The target was ribosome maturation factor RimP from Flavobacteriales bacterium, and the binder was a minibinder of 80 residues.

Target sequence, which may be one domain of the protein: MPPLLLSILMLNKETLIQLVGDYICENESIFLVYLNISKSNQIEILIDSFDGINIKNCISLSRYIESFLDRDVCDFSLQVASAGLSEPFKVFKQYKKNIGKCVNVFLKTGQELIGKMIDAEEGKGIILETSANKKEGKKKIKIIEQQSLSFDKIDKTKIVISF

Starting binder sequence, the first parent: QDYYDFAFTIIVGGISYKMFQTNRRKFSEEEIIEKVVKKIREEKLSKATATVEIYDKDGNPKTVTLKIDKNGELVEKEIN

This is the structural model for those sequences.
């Protein structure tokens, strides 16, 4: 039998997803948001956490993945980052993490809604709280409304960043 | 000076972005700062503060703090 090569795994998306999953088992607050590997072996991994991501989380995951790979066999670049600030939500756990925060919801109809997301339910949708001023005679009254938005009606959702 | 790995944190509006990158190719401090500024521009951020940690071969970090103005331009660099 030929000798087996130790500590060398095939560099592909499926292997990377498994490695990330193994790492996350030891830290349940962290979840995978996005994973991609380009044809030139540029690896991009986005993670998030209900407790927030610190830089040590990114370093630790990076070192874990590298321990199974060999750049002399297959060169690569590895970037591990928290989810981007202006990017649409990619997974349901991002919705759950951001309950209570202001979001910009783009519906498939082209309509855009801005409001406070007060609830989110996997496989169903969100509840968005909006406000509008309504004129009652010569006075303006602030009306607060809640609406249920099904995920199948939502194109994308982004966190609203205020300065 | 030769650097192997780097990390950065961008903070804007009470929200943060964190990134750690490893490559075989070494990056100069100037190249790393340019990558951070590029990321800020890609995110279309203004009034951001970025903390960049640049690691030598022994894992010791050097810290650089960047301030970005309303136009996304680097206006301050502080080496710690």
């Amino acid at each position: 039998m030929p000798p087996l090569l130790l500590s060398i795994l095939m560099l592909n998306k499926e292997t990377l997803i498994q490695l990330v999953g193994d790492y996350i088992c030891e830290n349940e607050s962290i979840f995978l948001v996005y994973l991609n590997i380009s044809k030139s072996n540029q690896i991009e991994i986005l993670i998030d956490s209900f407790d927030g991501i610190n830089i040590k989380n990114c370093i630790s995951l990076s070192r874990y993945i590298e321990s199974f790979l060999d750049r002399d066999v297959c060169d690569f670049s590895l970037q591990v980052a928290s989810a981007g600030l202006s990017e649409p939500f990619k997974v349901f756990k991002q919705y759950k993490k951001n309950i209570g925060k202001c979001v910009n919801v783009f519906l498939k109809t082209g309509q855009e809604l801005i409001g406070k997301m007060i609830d989110a339910e996997e496989g169903k949708g969100i509840i968005l709280e909006t406000s509008a001023n309504k004129k009652e005679g010569k006075k303006k009254i602030k009306i607060i409304e809640q609406q249920s938005l099904s995920f199948d009606k939502i194109d994308k959702t982004k966190i609203v960043i205020s300065f | 000076q030769d650097y192997y790995d780097f990390a950065f944190t961008i903070i804007v509006g009470g929200i943060s972005y964190k990134m750690f990158q490893t490559n075989r190719r070494k990056f100069s401090e100037e190249e790393i700062i340019e990558k951070v500024v590029k990321k800020i521009r890609e995110e279309k951020l203004s009034k951001a503060t970025a903390t960049v940690e640049i690691y030598d071969k022994d894992g010791n970090p050097k810290t650089v703090t960047l301030k970005i103005d309303k136009n996304g331009e680097l206006v301050e660099k502080e080496i710690n």

Every structure and every outcome described here came from computation, as a model's opinion of the interface, and none was measured in a laboratory.

The first mutant carried two substitutions, G13P in a loop between the binder's first two strands and N23K in the loop after strand 2. Computed binding was essentially unchanged, and the parent sequence was kept. Gly13 had only grazed the target's Ser162, whereas Pro13 rested against the target's Phe163. At position 23, both Asn and Lys lay against the target's Ser77. Elsewhere, the binder's Tyr17 lost its contact with Ala83 and its Gln21 lost a hydrogen bond to Gln79. The small gain and small losses may have offset each other.

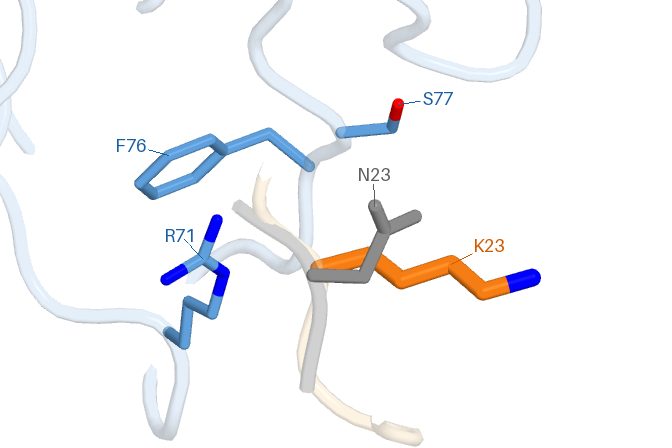
Close-up of N23K near the target's Arg71, Phe76 and Ser77, with the old side chain in gray, the new one in orange and the target's residues in blue. Throughout, dashed lines are the polar contacts of just the one model drawn; the description keeps to bonds found in a majority of the models.

The next mutant carried T22W, near the end of strand 2. The modelled interface deteriorated greatly, and the parent sequence stayed in place. Thr22 had been well anchored: its side chain hydrogen-bonded to Glu66 and Arg71 of the target and packed against Glu66, while its backbone bonded to Arg71 and paired with Leu78. Trp22 could not be placed with confidence, so no replacement contacts could be read. Tryptophan is much larger than threonine and lacks its hydroxyl group, which probably made it a poor substitute among these polar partners.

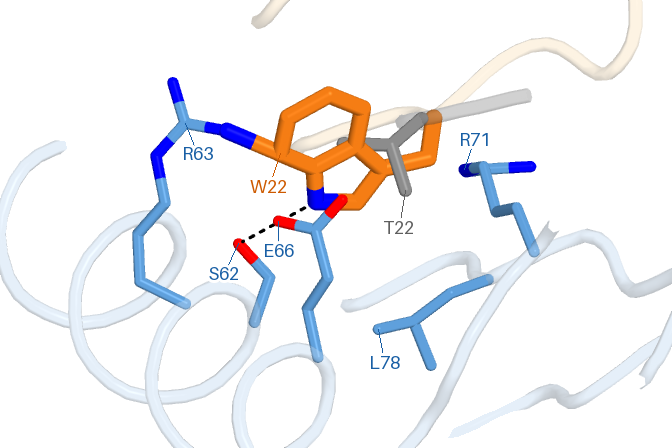
Close-up of T22W near the target's Ser62, Arg63, Glu66, Arg71 and Leu78.

Two substitutions followed together, I11Q on strand 1 and K18S on strand 2. The pair was favored by the calculation, and the mutant became the new parent sequence. Residue 11 had no steady contact with the target as either Ile or Gln. The Lys18 side chain had hydrogen-bonded to the backbone of the target's Ile53 and packed on Ile53, Asn54 and Ile55. Ser18 kept only the packing on Asn54 and Ile55, along with the backbone hydrogen bonds to Ser82. The binder's Thr22 also came to pack on Leu78. These contacts do not explain the improvement, since position 18 lost more than it gained, and the two substitutions were never separated.

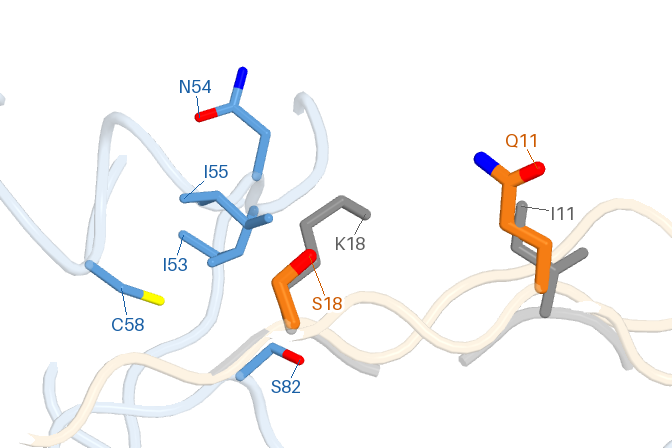
Close-up of K18S and I11Q near the target's Ile53, Asn54, Ile55, Cys58 and Ser82.

T22S was then tried at the position where tryptophan had been tested. The calculation put this mutant level with the parent sequence, which was retained. Ser22 kept the side-chain hydrogen bonds to Glu66 and Arg71 and the backbone bonds to Arg71 and Leu78, but no longer packed on Glu66 or Leu78. The binder's Ile15 meanwhile picked up a contact with Ile159. Serine keeps threonine's hydroxyl and loses only a methyl group, which probably explains why so little changed.

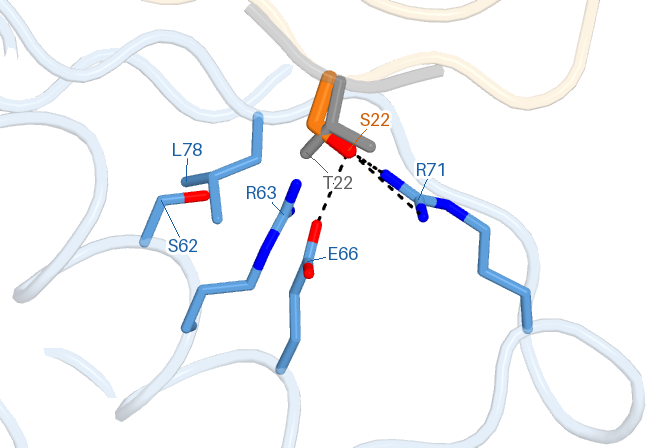
Close-up of T22S near the target's Ser62, Arg63, Glu66, Arg71 and Leu78.

Another double mutant combined S16Y on strand 2 with R24H in the loop that follows it. Computed binding went down, and the parent sequence was unchanged. Tyr16 only grazed the target's Ser82, much as Ser16 had grazed Ser82 and Leu85. Arg24 had formed a salt bridge with Asp72, hydrogen-bonded to the backbone of Arg71 and packed on Arg71 and Asp75, whereas His24 kept only a hydrogen bond to Asp75 and packing against it. Contacts from the binder's Ile15 to Leu85, Tyr17 to Gly84 and Ser18 to Asn54 disappeared as well. Histidine is shorter than arginine and often uncharged, so it may have answered the target's acidic residues less well, though the share due to S16Y is unknown.

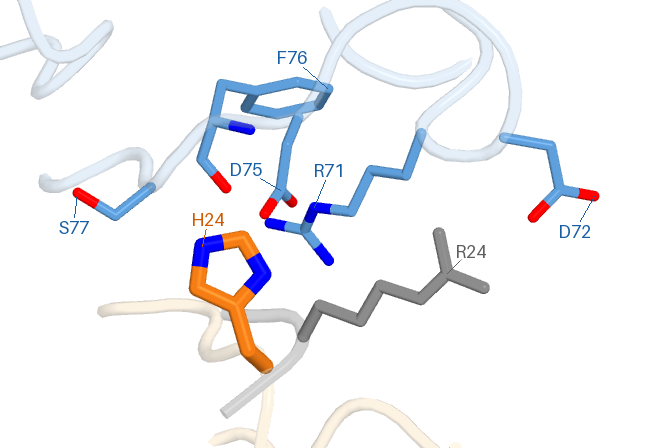
Close-up of R24H near the target's Arg71, Asp72, Asp75, Phe76 and Ser77.

M19A shortened a side chain in the middle of strand 2. The predicted interface was rated about as good as before, and the parent sequence was not replaced. Met19 had packed on Gln79 and Ala81 of the target, and Ala19 reached only Ala81. Three contacts were lost elsewhere on the binder: the salt bridge from Asp5 to Arg63, and the packing of Ser18 on Asn54 and of Thr22 on Leu78. Such losses might have been expected to cost something, and the contacts do not show why they did not.

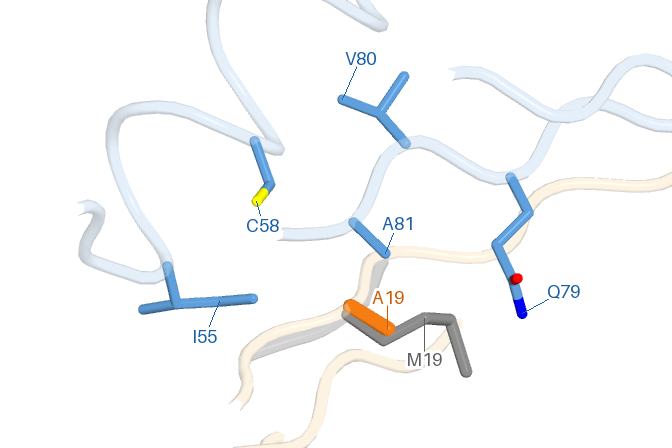
Close-up of M19A near the target's Ile55, Cys58, Gln79, Val80 and Ala81.

The next mutant exchanged one aromatic residue for another, Y17W on strand 2. It was disfavored by the calculation, and the parent sequence stood. Tyr17 had lain across a run of target residues, Ala81, Ser82, Ala83, Gly84 and Leu85. Trp17 gained a side-chain hydrogen bond to the backbone of Ser82 but lost Ala83 and Gly84, and Ser18 lost its packing on Asn54. The bulkier tryptophan ring system probably fitted this stretch less closely.

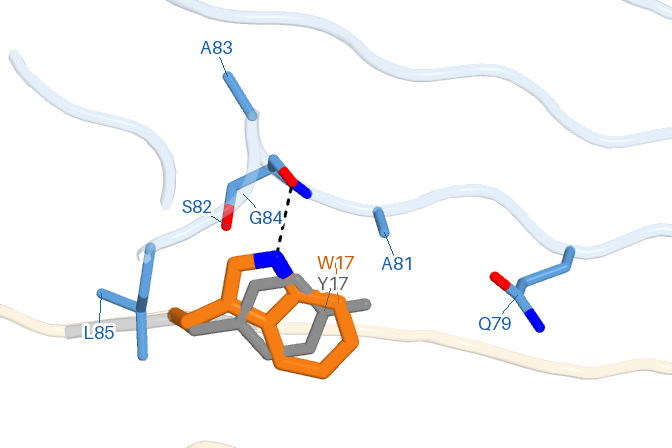
Close-up of Y17W near the target's Gln79, Ala81, Ser82, Ala83, Gly84 and Leu85.

Q21E introduced a negative charge on strand 2. The modelled interface improved, and this mutant became the parent sequence. Gln21 had packed on the target's Gln79, and Glu21 did the same while adding a hydrogen bond to it. The carboxylate of glutamate is a strong hydrogen-bonding group, which may have helped beside the polar side chain of Gln79.

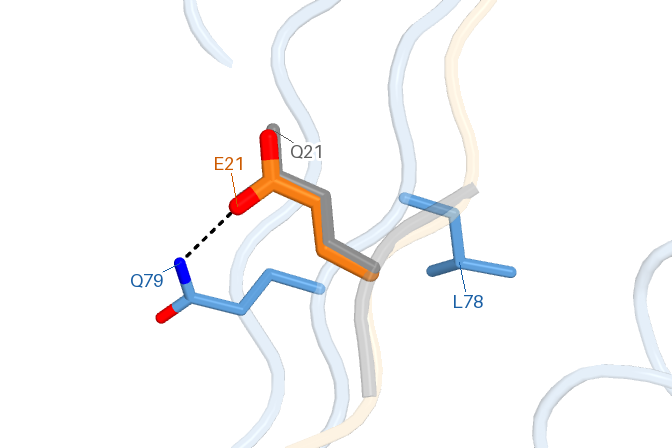
Close-up of Q21E near the target's Leu78 and Gln79.

V12L, at the end of strand 1, was tested together with F20Y on strand 2. Computed binding went down sharply, and the parent sequence was kept. Val12 had packed on Ile161 and Phe163 of the target, but Leu12 held only Phe163. Position 20 kept the same contacts, packing on Cys58, Ile59 and Ser62 and pairing through its backbone with Val80. Ser18 lost its side-chain bond to the backbone of Ile53 and its packing on Asn54, while Asn23 gained Ser77 and Arg24 gained a bond to the backbone of Arg71. Tyrosine's added hydroxyl may have been unwelcome beside the nonpolar Cys58 and Ile59, but the pair was not taken apart.

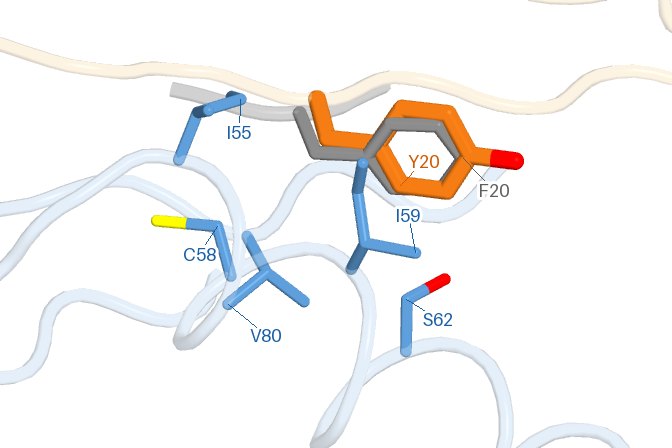
Close-up of F20Y near the target's Ile55, Cys58, Ile59, Ser62 and Val80.

A7F on strand 1 and I15V on strand 2 were also made as a pair. The calculation disfavored this mutant strongly, and the parent sequence did not change. Both positions kept their listed partners: residue 7 still packed on Ile55 and residue 15 on Leu85. Ser18 again lost its bond to the backbone of Ile53 and its contact with Asn54. Phenylalanine is far larger than alanine and may have crowded Ile55, but the contacts alone do not account for so large a drop, and neither substitution can be singled out.

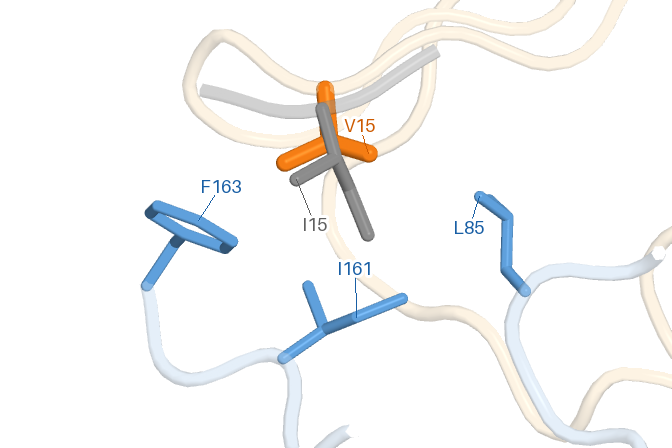
Close-up of I15V near the target's Leu85, Ile161 and Phe163.

N23M returned to the loop after strand 2. The modelled interface deteriorated, and the parent sequence was retained. Asn23 had touched Arg71 and Ser77 only lightly, and Met23 made no steady contact with the target. The binder also lost both side-chain contacts of Ser18, with the backbone of Ile53 and with Asn54, and the packing of Arg24 on Asp75. A nonpolar methionine probably had little to offer beside the polar Arg71 and Ser77.

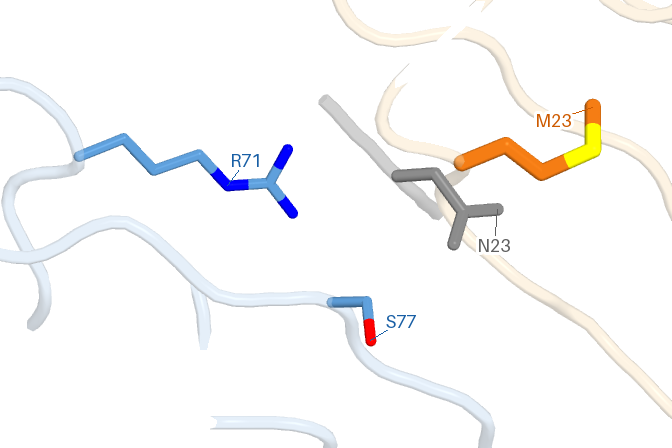
Close-up of N23M near the target's Arg71 and Ser77.

M19A was tried once more, now with Glu21 in the parent sequence. This time computed binding went down, and the parent sequence remained. The local change was the same as before, with Ala19 packing on Ala81 but not on Gln79. Ser18 lost its bond to the backbone of Ile53, although Asn23 gained a contact with Ser77 and the backbone of Glu43 bonded to Ser86. The shorter side chain buried less nonpolar surface, a plausible cost, but one that had not shown in the earlier parent.

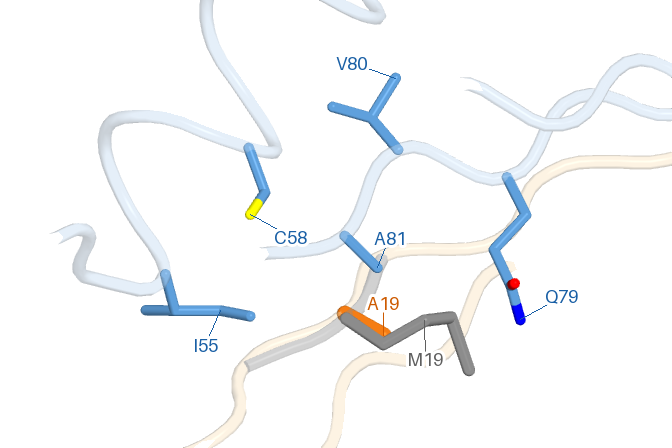
Close-up of M19A, in the parent carrying Glu21, near the target's Ile55, Cys58, Gln79, Val80 and Ala81.

I15L moved a branch point within a nonpolar side chain on strand 2. The substitution was favored by the calculation, and the mutant became the parent sequence. Ile15 had packed on Leu85 alone, while Leu15 packed on Leu85, Ile159 and Ile161. Glu43 on the binder's helix gained packing on Gly84, a side-chain bond to the backbone of Leu85 and a backbone bond to Ser86. Leucine's shape probably let it reach more of this nonpolar patch.

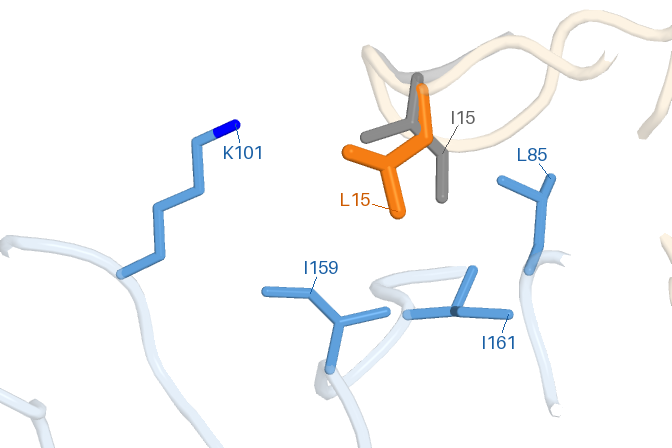
Close-up of I15L near the target's Leu85, Lys101, Ile159 and Ile161.

F8M was placed on strand 1. Computed binding went down, and the parent sequence was left as it was. Both Phe8 and Met8 merely grazed the target's Ile55. Around them, Ser18 exchanged its bond to the backbone of Ile53 for one to that of Ile55, Thr22 gained a bond to Glu66 but lost Leu78, Asn23 gained Ser77, and Arg24 lost a bond to the backbone of Ser40. This mixture does not clearly explain the result.

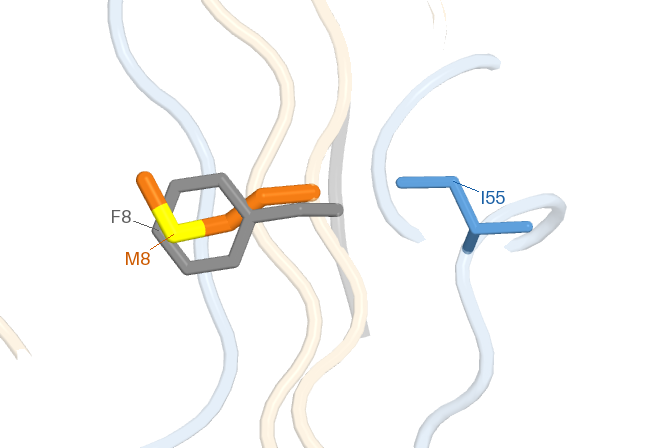
Close-up of F8M near the target's Ile55.

Y17W was then revisited alongside K44E, a charge reversal in the loop after the binder's first helix. The modelled interface deteriorated greatly, and the parent sequence was kept. Trp17 packed on Ala81, Ser82, Gly84 and Leu85 and bonded to the backbone of Ser82, but lost Ala83. Residue 44 only grazed Phe163 with either side chain. Ser18 lost its contacts with Ile53 and Asn54, and Phe20 lost Arg63, while Thr22 gained Glu66 and Arg24 gained Arg71. Poor accommodation of the larger ring again seems likely, but the part played by K44E is unknown.

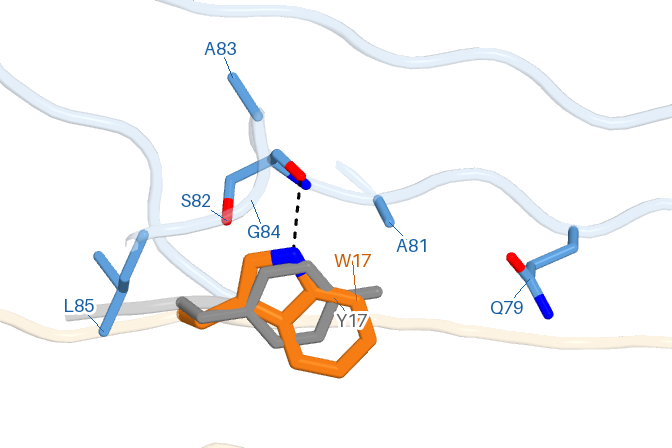
Close-up of Y17W near the target's Gln79, Ala81, Ser82, Ala83, Gly84 and Leu85.

The best design overall was therefore the mutant carrying I11Q, I15L, K18S and Q21E, which was predicted to bind far better than the starting sequence.

Final binder sequence: QDYYDFAFTIQVGGLSYSMFETNRRKFSEEEIIEKVVKKIREEKLSKATATVEIYDKDGNPKTVTLKIDKNGELVEKEIN

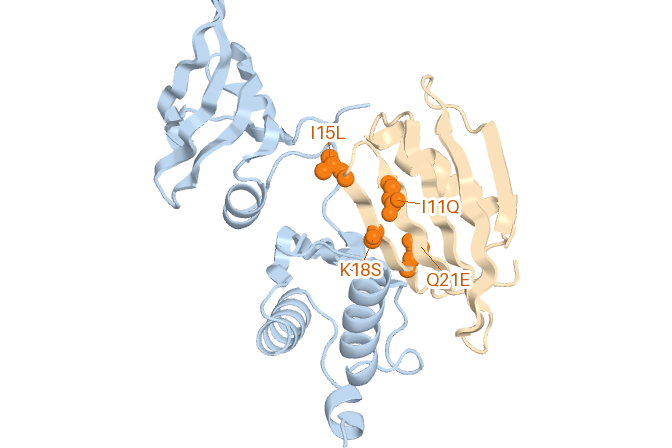
The whole final complex, with the target in pale blue, the binder in pale orange and the side chains that differ from the start shown as orange spheres.

Taken together, the predictions favor a binder that lays its second strand along the target's strand from Ser77 to Ser82, with backbone pairing from positions 18, 20 and 22 to Ser82, Val80 and Leu78. Position 15 called for a nonpolar side chain, and leucine was preferred to isoleucine beside Leu85, Ile159 and Ile161. Position 17 called for tyrosine, since tryptophan fared worse both alone and in a pair. Position 21 favored glutamate against Gln79. Position 22 called for a small side chain with a hydroxyl, threonine or serine, to meet Glu66 and Arg71, and tryptophan there should be avoided.

Other preferences are less certain. Serine at position 18 was favored only together with I11Q. Methionine at 19 was preferred to alanine in one parent but not in the other. Asparagine at 23 was better than methionine, while lysine, tested with G13P, made no difference. Arginine at 24 suits the acidic Asp72 and Asp75, although its replacement by histidine was tested only alongside S16Y. The losses seen with V12L and F20Y, and with A7F and I15V, advise caution at those four positions without showing which change did the harm. Asp5, facing Arg63, and Glu43, near Ser86, also contribute contacts in the final model, but neither was varied, so their importance remains an expectation.